A phenylalanine on histone H2A from Tribonema minus lies in a cluster of hydrophobic side chains drawn from each helix of an 80-residue minibinder. Elsewhere, the site on this target mixes nonpolar patches with charged residues. All structures and binding outcomes here are computed predictions, and none comes from an experiment.

Target sequence: MVAVKRAAKAKKDGGKRKKAAPRTFVSNISDVCKTLHSSKVSLGSRAKRTLDSMALQVIDEVCTAAEEARKLSKRQTVSDGEVVAGVKCYLPGELLKHAIAEGTKAVVKYGATEKGSRTTRAGLSMSVSHTENRMRQRVASRVRVGDKAAVFLAAVVEYVVAEVVETAGSLVLARAATSKSKTKSARPRVKVADLMLAIEGDKTAHAFVTGKAKVDAKHGGDAELHELFGGAVYMKSM

Starting binder sequence: MSDDDDDDSDDLIEESSRELRKIVRRLDPEEAARVGRKALEHFMKNDDDDDDDGDDPLDDQIVASLMLRFFLRRKKDDER

Predicted structure:
Amino acid sequence: MVAVKRAAKAKKDGGKRKKAAPRTFVSNISDVCKTLHSSKVSLGSRAKRTLDSMALQVIDEVCTAAEEARKLSKRQTVSDGEVVAGVKCYLPGELLKHAIAEGTKAVVKYGATEKGSRTTRAGLSMSVSHTENRMRQRVASRVRVGDKAAVFLAAVVEYVVAEVVETAGSLVLARAATSKSKTKSARPRVKVADLMLAIEGDKTAHAFVTGKAKVDAKHGGDAELHELFGGAVYMKSM
Amino acid sequence: MSDDDDDDSDDLIEESSRELRKIVRRLDPEEAARVGRKALEHFMKNDDDDDDDGDDPLDDQIVASLMLRFFLRRKKDDER
Repeated sequence: MVAVKRAAKAKKDGGKRKKAAPRTFVSNISDVCKTLHSSKVSLGSRAKRTLDSMALQVIDEVCTAAEEARKLSKRQTVSDGEVVAGVKCYLPGELLKHAIAEGTKAVVKYGATEKGSRTTRAGLSMSVSHTENRMRQRVASRVRVGDKAAVFLAAVVEYVVAEVVETAGSLVLARAATSKSKTKSARPRVKVADLMLAIEGDKTAHAFVTGKAKVDAKHGGDAELHELFGGAVYMKSM
Repeated sequence: MSDDDDDDSDDLIEESSRELRKIVRRLDPEEAARVGRKALEHFMKNDDDDDDDGDDPLDDQIVASLMLRFFLRRKKDDER
């Protein structure tokens, strides 16, 4: 927890009691949203953290499958070939086609460019190095992660994030446009509920917008969710 | 306090994420839909952009797992 407001003084005291914040994709995801919606929409703090968790889970699932492909081919490196195999196992149909195209495009751009960070060379917002670090945590300790593998997977992750953010941002912008409020002084903001509405499809969203599906604020649902999921988190705090 | 403690904390978070994903994967499609609707109701009721409630039963990893399950199902259905 780093909360020191005296930055220069905090550096003299830093290290002894302060933990550096974990690296995340949160700022990268903010940049994706700004690009997709021309800065007309922002992401709420929790929405950004949720999308960061989603990005990490995509990496984990693809890497699990890529590691299996590596084992079958008896290689000591997870290359972009293994990542492609992993993505094919994880993503369906048209999403897969587009994800492979984005990954391939990023690797080609990366190879054609010689200066700048790997992320910039690949034309990405999602950090290649952070993606690579996560991949290393998911493969066996003696297995290497190929340079192009990290670039490819970062592009796939960015594509998945972009699809969700594009849909949620469009939903929020459409809702803001229909409100016709003269008091709207801030950019509309994508919240976690908007992310979920964007993914659930129009039928669920319509039910909640029209009031046909009502929220029971006082009973039942939160306790059931806590019982179902809260225990799994506590089981890991030994 | 050492950076090794930070590494141990990161390991516990990663293991917890795997366990949460297993829970979501075990839900049959009807259960997953029901849980997803309850999660949506939860966030519509508690639609607070600055929400950092430590007691929230739906931490970011659970919500991300549900989102991915529905996103991938939705995209599969769109292939028809």

Every replacement is made in the binder, and each step builds on the current lead, the best design so far.

## Step 1: M67I

Binder Met67, in helix 3, rests against target Thr50, Leu195 and Ile199. Would you expect M67I to improve, impair or maintain binding?

It likely improves binding, and M67I is carried forward. Ile67 keeps target Leu195 and Ile199 but leaves Thr50, while binder Phe70 moves onto target Ile199. A stiffer, branched side chain may suit this hydrophobic patch.

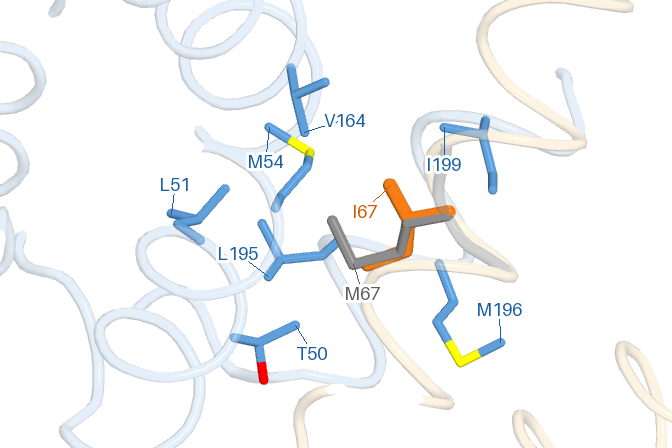
M67I is shown with the old side chain in gray, the new one in orange, and target residues including Thr50, Leu195 and Ile199 in blue. Here and below, any dashes link polar atoms that lie close in one sampled model; the description keeps to bonds found in a majority of the models.

## Step 2: A64H and K76R

In helix 3, binder Ala64 touches target Ser53 and Met54, and binder Lys76 touches target Pro92. Do A64H and K76R give the target a stronger partner than the current lead?

No, a far weaker one is predicted. The binder cannot be placed reliably. Histidine may be too bulky at position 64, though K76R could contribute.

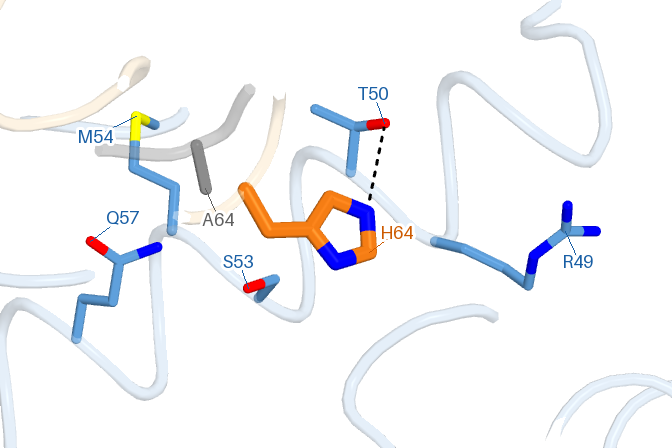
A64H is shown with target Thr50, Ser53, Met54 and Gln57.

## Step 3: L58A and A64L

Binder loop residue Leu58 contacts target Leu225 and Phe229 and makes a backbone hydrogen bond to target Arg46. Binder Ala64 faces target Ser53 and Met54. Do L58A and A64L compromise predicted binding?

Yes, severely. No dependable pose emerges. Lost loop packing, crowding at position 64 or both could be responsible.

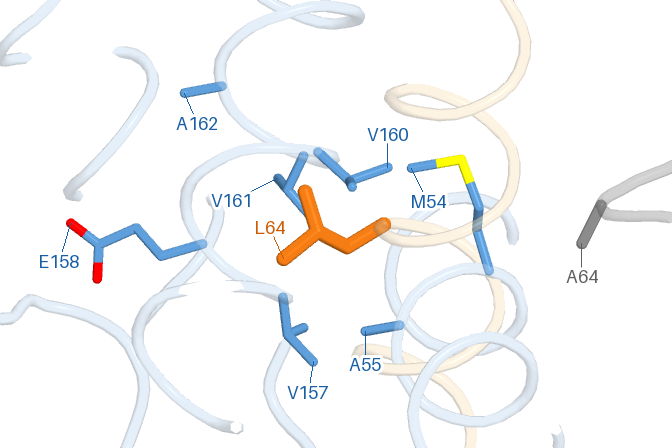
A64L is overlaid on the earlier design's pose, with target Met54, Val157, Val160 and Val161.

## Step 4: D60S and L68Y

In helix 3, binder Asp60 forms salt bridges with target Arg46 and Arg49, while binder Leu68 lies against target Met54, Gln57 and Val58. What happens to affinity with D60S and L68Y?

Predicted affinity falls sharply. Ser60 still touches target Arg49 but loses the salt bridges, and Tyr68 trades target Met54 for Glu61. Either the missing charge or the larger, more polar ring may be costly.

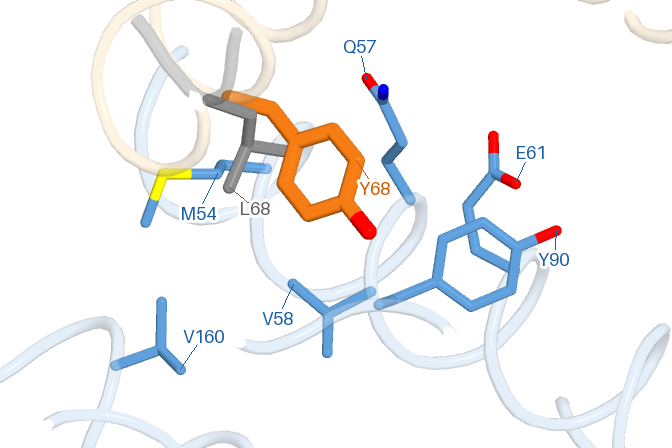
L68Y is shown with target Met54, Gln57, Val58 and Glu61.

## Step 5: L27Y and A64K

Binder Leu27, in a loop, has no consistent target contact, while binder Ala64 meets target Ser53 and Met54. Do L27Y and A64K bring about stronger binding?

No, modelled binding weakens greatly, and the pose is uncertain. With histidine and leucine, lysine suggests that position 64 has little room, although none is tested alone.

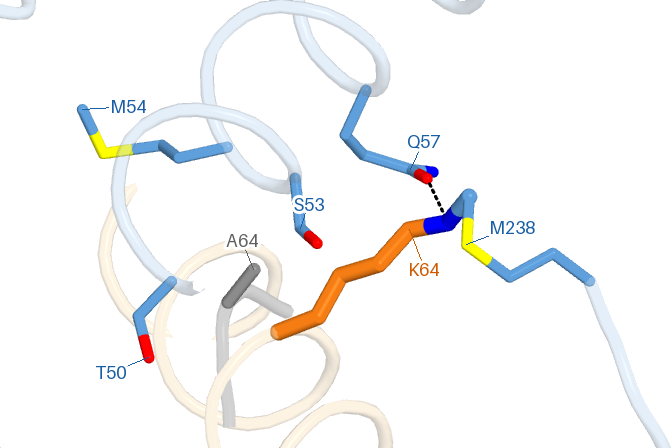
A64K is shown with target Thr50, Ser53, Met54 and Gln57.

## Step 6: V35N and V63I

Binder Val35, in helix 2, touches target Phe229, and binder Val63, in helix 3, touches target Thr50. What's the binding verdict on V35N with V63I?

The prediction is unfavorable: much weaker binding, with no trustworthy pose. A polar amide may suit the aromatic ring poorly, or isoleucine may crowd target Thr50.

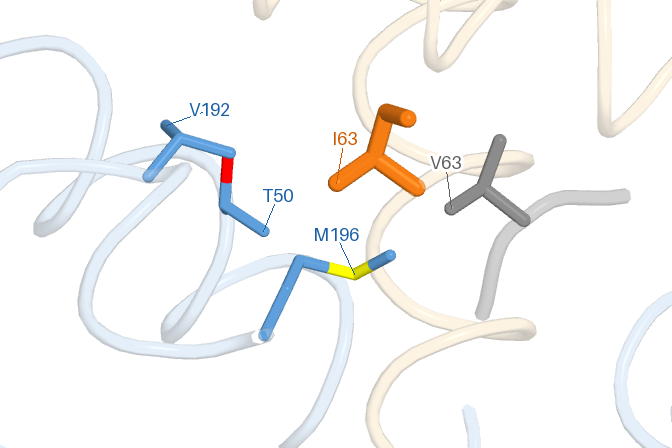
V63I is shown with target Thr50, Val192 and Met196.

## Step 7: R21W

Binder Arg21, in helix 1, touches target Gln57 and pairs with target Asp60, close to the like charge of target Arg134. Would you expect R21W to improve, impair or maintain binding?

It likely impairs binding greatly. Trp21 instead lies against target Glu61 and hydrogen-bonds to it, and the binder's Pro57 and Leu58 lose some packing. The new bond may not repay those losses and the missing salt bridge.

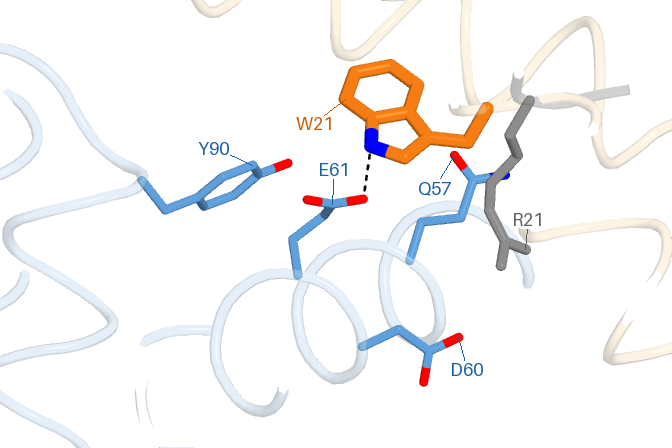
R21W is shown with target Gln57, Asp60, Glu61 and Tyr90.

## Step 8: F43Y and L72A

Binder Phe43, in helix 2, sits among target Arg46, Val192, Ala193 and Met196. Binder Leu72, in helix 3, meets target Tyr90. Do F43Y and L72A give the target a stronger partner?

No, the computed partner is far weaker. Tyr43 keeps only target Val192 and Ala193, and Ala72 touches target Pro92 in place of Tyr90. Poorer hydrophobic packing at either position is a plausible cause.

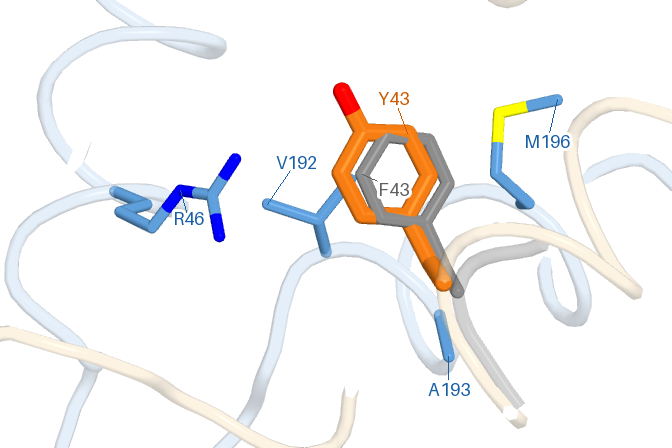
F43Y is shown with target Arg46, Val192, Ala193 and Met196.

## Step 9: M44D and I67V

Binder Met44, in helix 2, contacts target Ala193 and Phe208, and binder Ile67 contacts target Leu195 and Ile199. Do M44D and I67V compromise binding relative to the current lead?

Yes, predicted binding suffers badly, and no reliable placement is found. Aspartate brings charge to a nonpolar surface, and valine may underfill the space isoleucine occupies. Their effects cannot be separated.

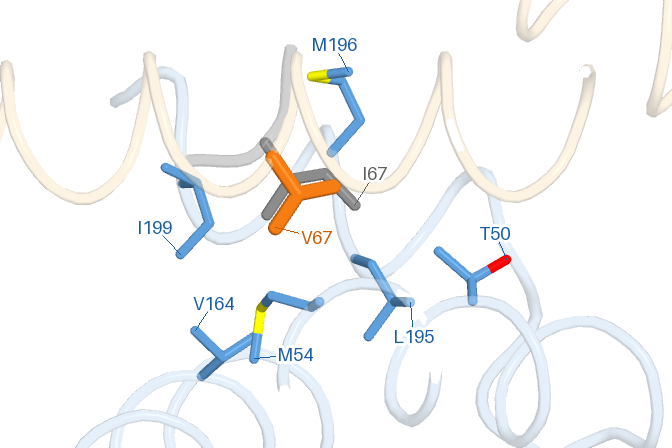
I67V is shown with target Met54, Leu195 and Ile199.

## Step 10: V35L and D55P

Binder Val35 rests on target Phe229, while binder loop residue Asp55 only grazes target His226. What happens to affinity when V35L and D55P are introduced?

Computed affinity falls. Leu35 keeps target Phe229 and Pro55 makes no lasting contact, but binder Leu58 loses its hold on that phenylalanine. The larger leucine or the rigid proline may disturb the loop.

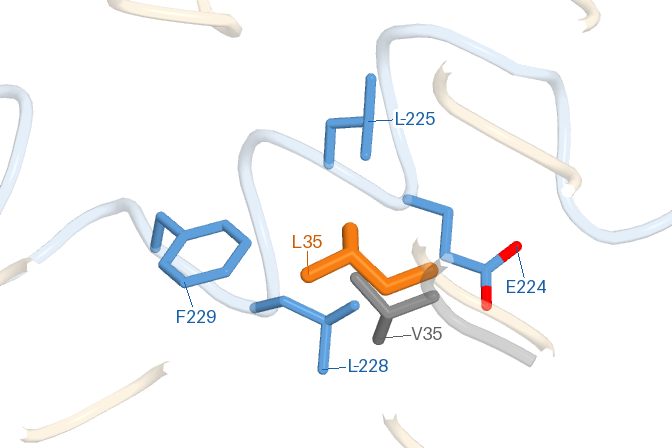
V35L is shown with target Leu225, Leu228 and Phe229.

## Step 11: H42R

Binder His42, in helix 2, hydrogen-bonds to target Asp222. Does H42R bring about stronger binding than the current lead's?

No, binding is predicted to weaken greatly. Arg42 gains a salt bridge to target Asp222, but binder Ala39 and Phe43 lose target Met196, and binder Met44 loses target Ala193. Accommodating the longer side chain may cost more in packing than the new contacts return.

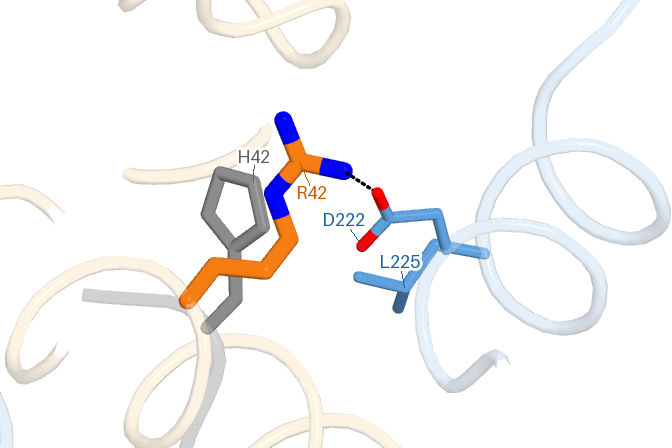
H42R is shown with target Asp222 and Leu225.

## Step 12: E14D and R21W

In helix 1, binder Glu14 pairs with target Arg134 and Arg138 but lies near the negative target Asp60. Binder Arg21 contacts target Gln57 and Asp60. What's the binding verdict on E14D with R21W?

It is favorable: binding is predicted to strengthen, and both replacements join the current lead. Asp14 keeps the bridge to target Arg134, and Trp21 lies against target Gln57 and Asp60. Since R21W alone fares badly, E14D makes the difference in this pairing, perhaps by letting the ring settle differently. E14D by itself is untested.

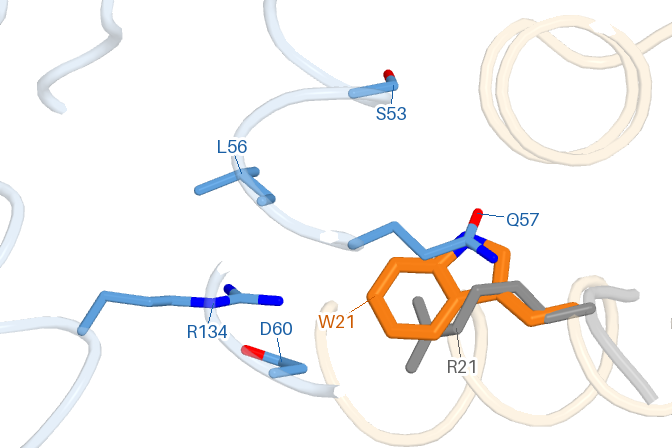
R21W is shown with target Leu56, Gln57, Asp60 and Arg134.

## Step 13: R34M and E79R

Binder Arg34, in helix 2, forms a salt bridge with target Glu224, and binder Glu79, late in helix 3, brushes target Glu94. Would you expect R34M and E79R to improve, impair or maintain binding?

They likely impair it greatly. The binder shifts, Met34 meets target His219, and Arg79 finds no stable partner. The lost salt bridge may have helped anchor helix 2, though E79R could also matter.

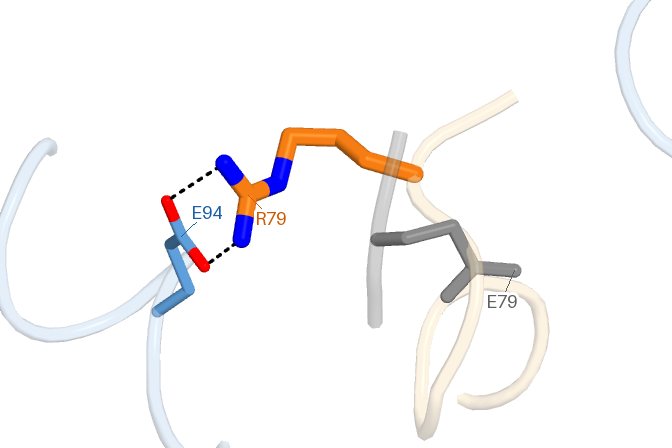
E79R is shown with target Glu94, with the old binder overlaid on the new pose.

## Step 14: L58V and L68V

Binder Leu58 touches target Leu225 and makes a backbone hydrogen bond to target Arg46, while binder Leu68 touches target Met54 and Val58. Do L58V and L68V give the target a stronger partner?

No, a far weaker one is expected, and its pose is unresolved. Valine may be too short to reach either surface, and it favors a helix less than leucine does.

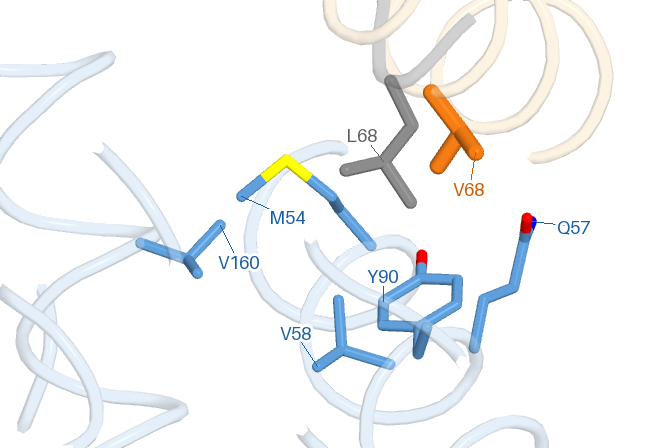
L68V is shown with target Met54, Gln57 and Val58.

## Step 15: Q61H and A64G

In helix 3, binder Gln61 only skims target Ser53, Gln57 and Lys236, while binder Ala64 sits against target Thr50, Ser53 and Met54. Do Q61H and A64G compromise binding?

No, an improvement is predicted, and both are kept. His61 hydrogen-bonds to target Ser53 and rests against it and target Lys236, while Gly64 makes only faint contact. Removing the methyl group may make room for histidine to reach the serine, but neither replacement can be credited alone.

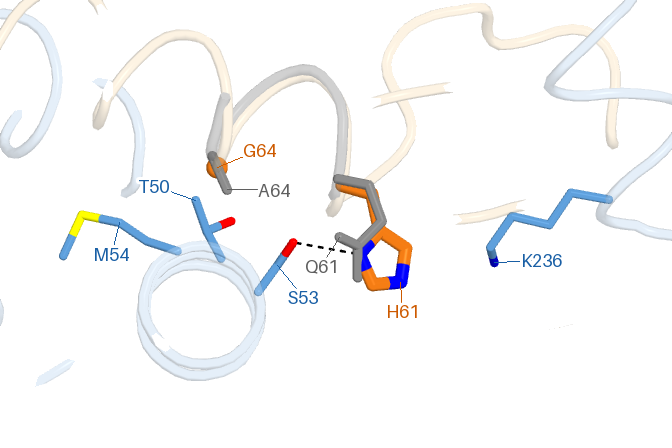
A64G and Q61H are shown with target Thr50, Ser53, Met54 and Lys236.

## What this target wants

The best design overall carries E14D, R21W, Q61H, A64G and M67I, and is predicted to bind far better than the starting binder.

Final sequence: MSDDDDDDSDDLIDESSRELWKIVRRLDPEEAARVGRKALEHFMKNDDDDDDDGDDPLDDHIVGSLILRFFLRRKKDDER

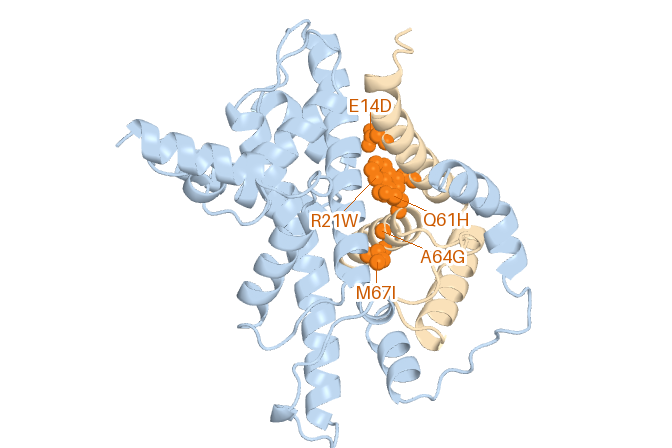
The final complex is shown with the target in pale blue, the binder in pale orange, and side chains that differ from the start as orange spheres.

The predictions favor a hydrophobic face on binder helix 3: isoleucine at 67 against target Leu195 and Ile199, and leucine at 68 against target Met54 and Val58. Binder Phe71, never varied, extends that face. They also favor keeping binder Val35 on target Phe229, binder Phe43 on target Val192 and Ala193, and binder Leu58 on target Leu225.

Among polar contacts, the favored design pairs binder Asp60 with target Arg46 and Arg49, binder Arg34 with target Glu224, and binder His61 with target Ser53. Binder position 64 appears to need a tiny side chain, and tryptophan at 21 is favored only alongside aspartate at 14.

The predictions argue against arginine at binder position 42. Less certainly, because those replacements come in pairs, they argue against bulk at 64, shorter side chains at 58, 68 and 72, valine at 67, and polar or charged groups at 35, 43 and 44.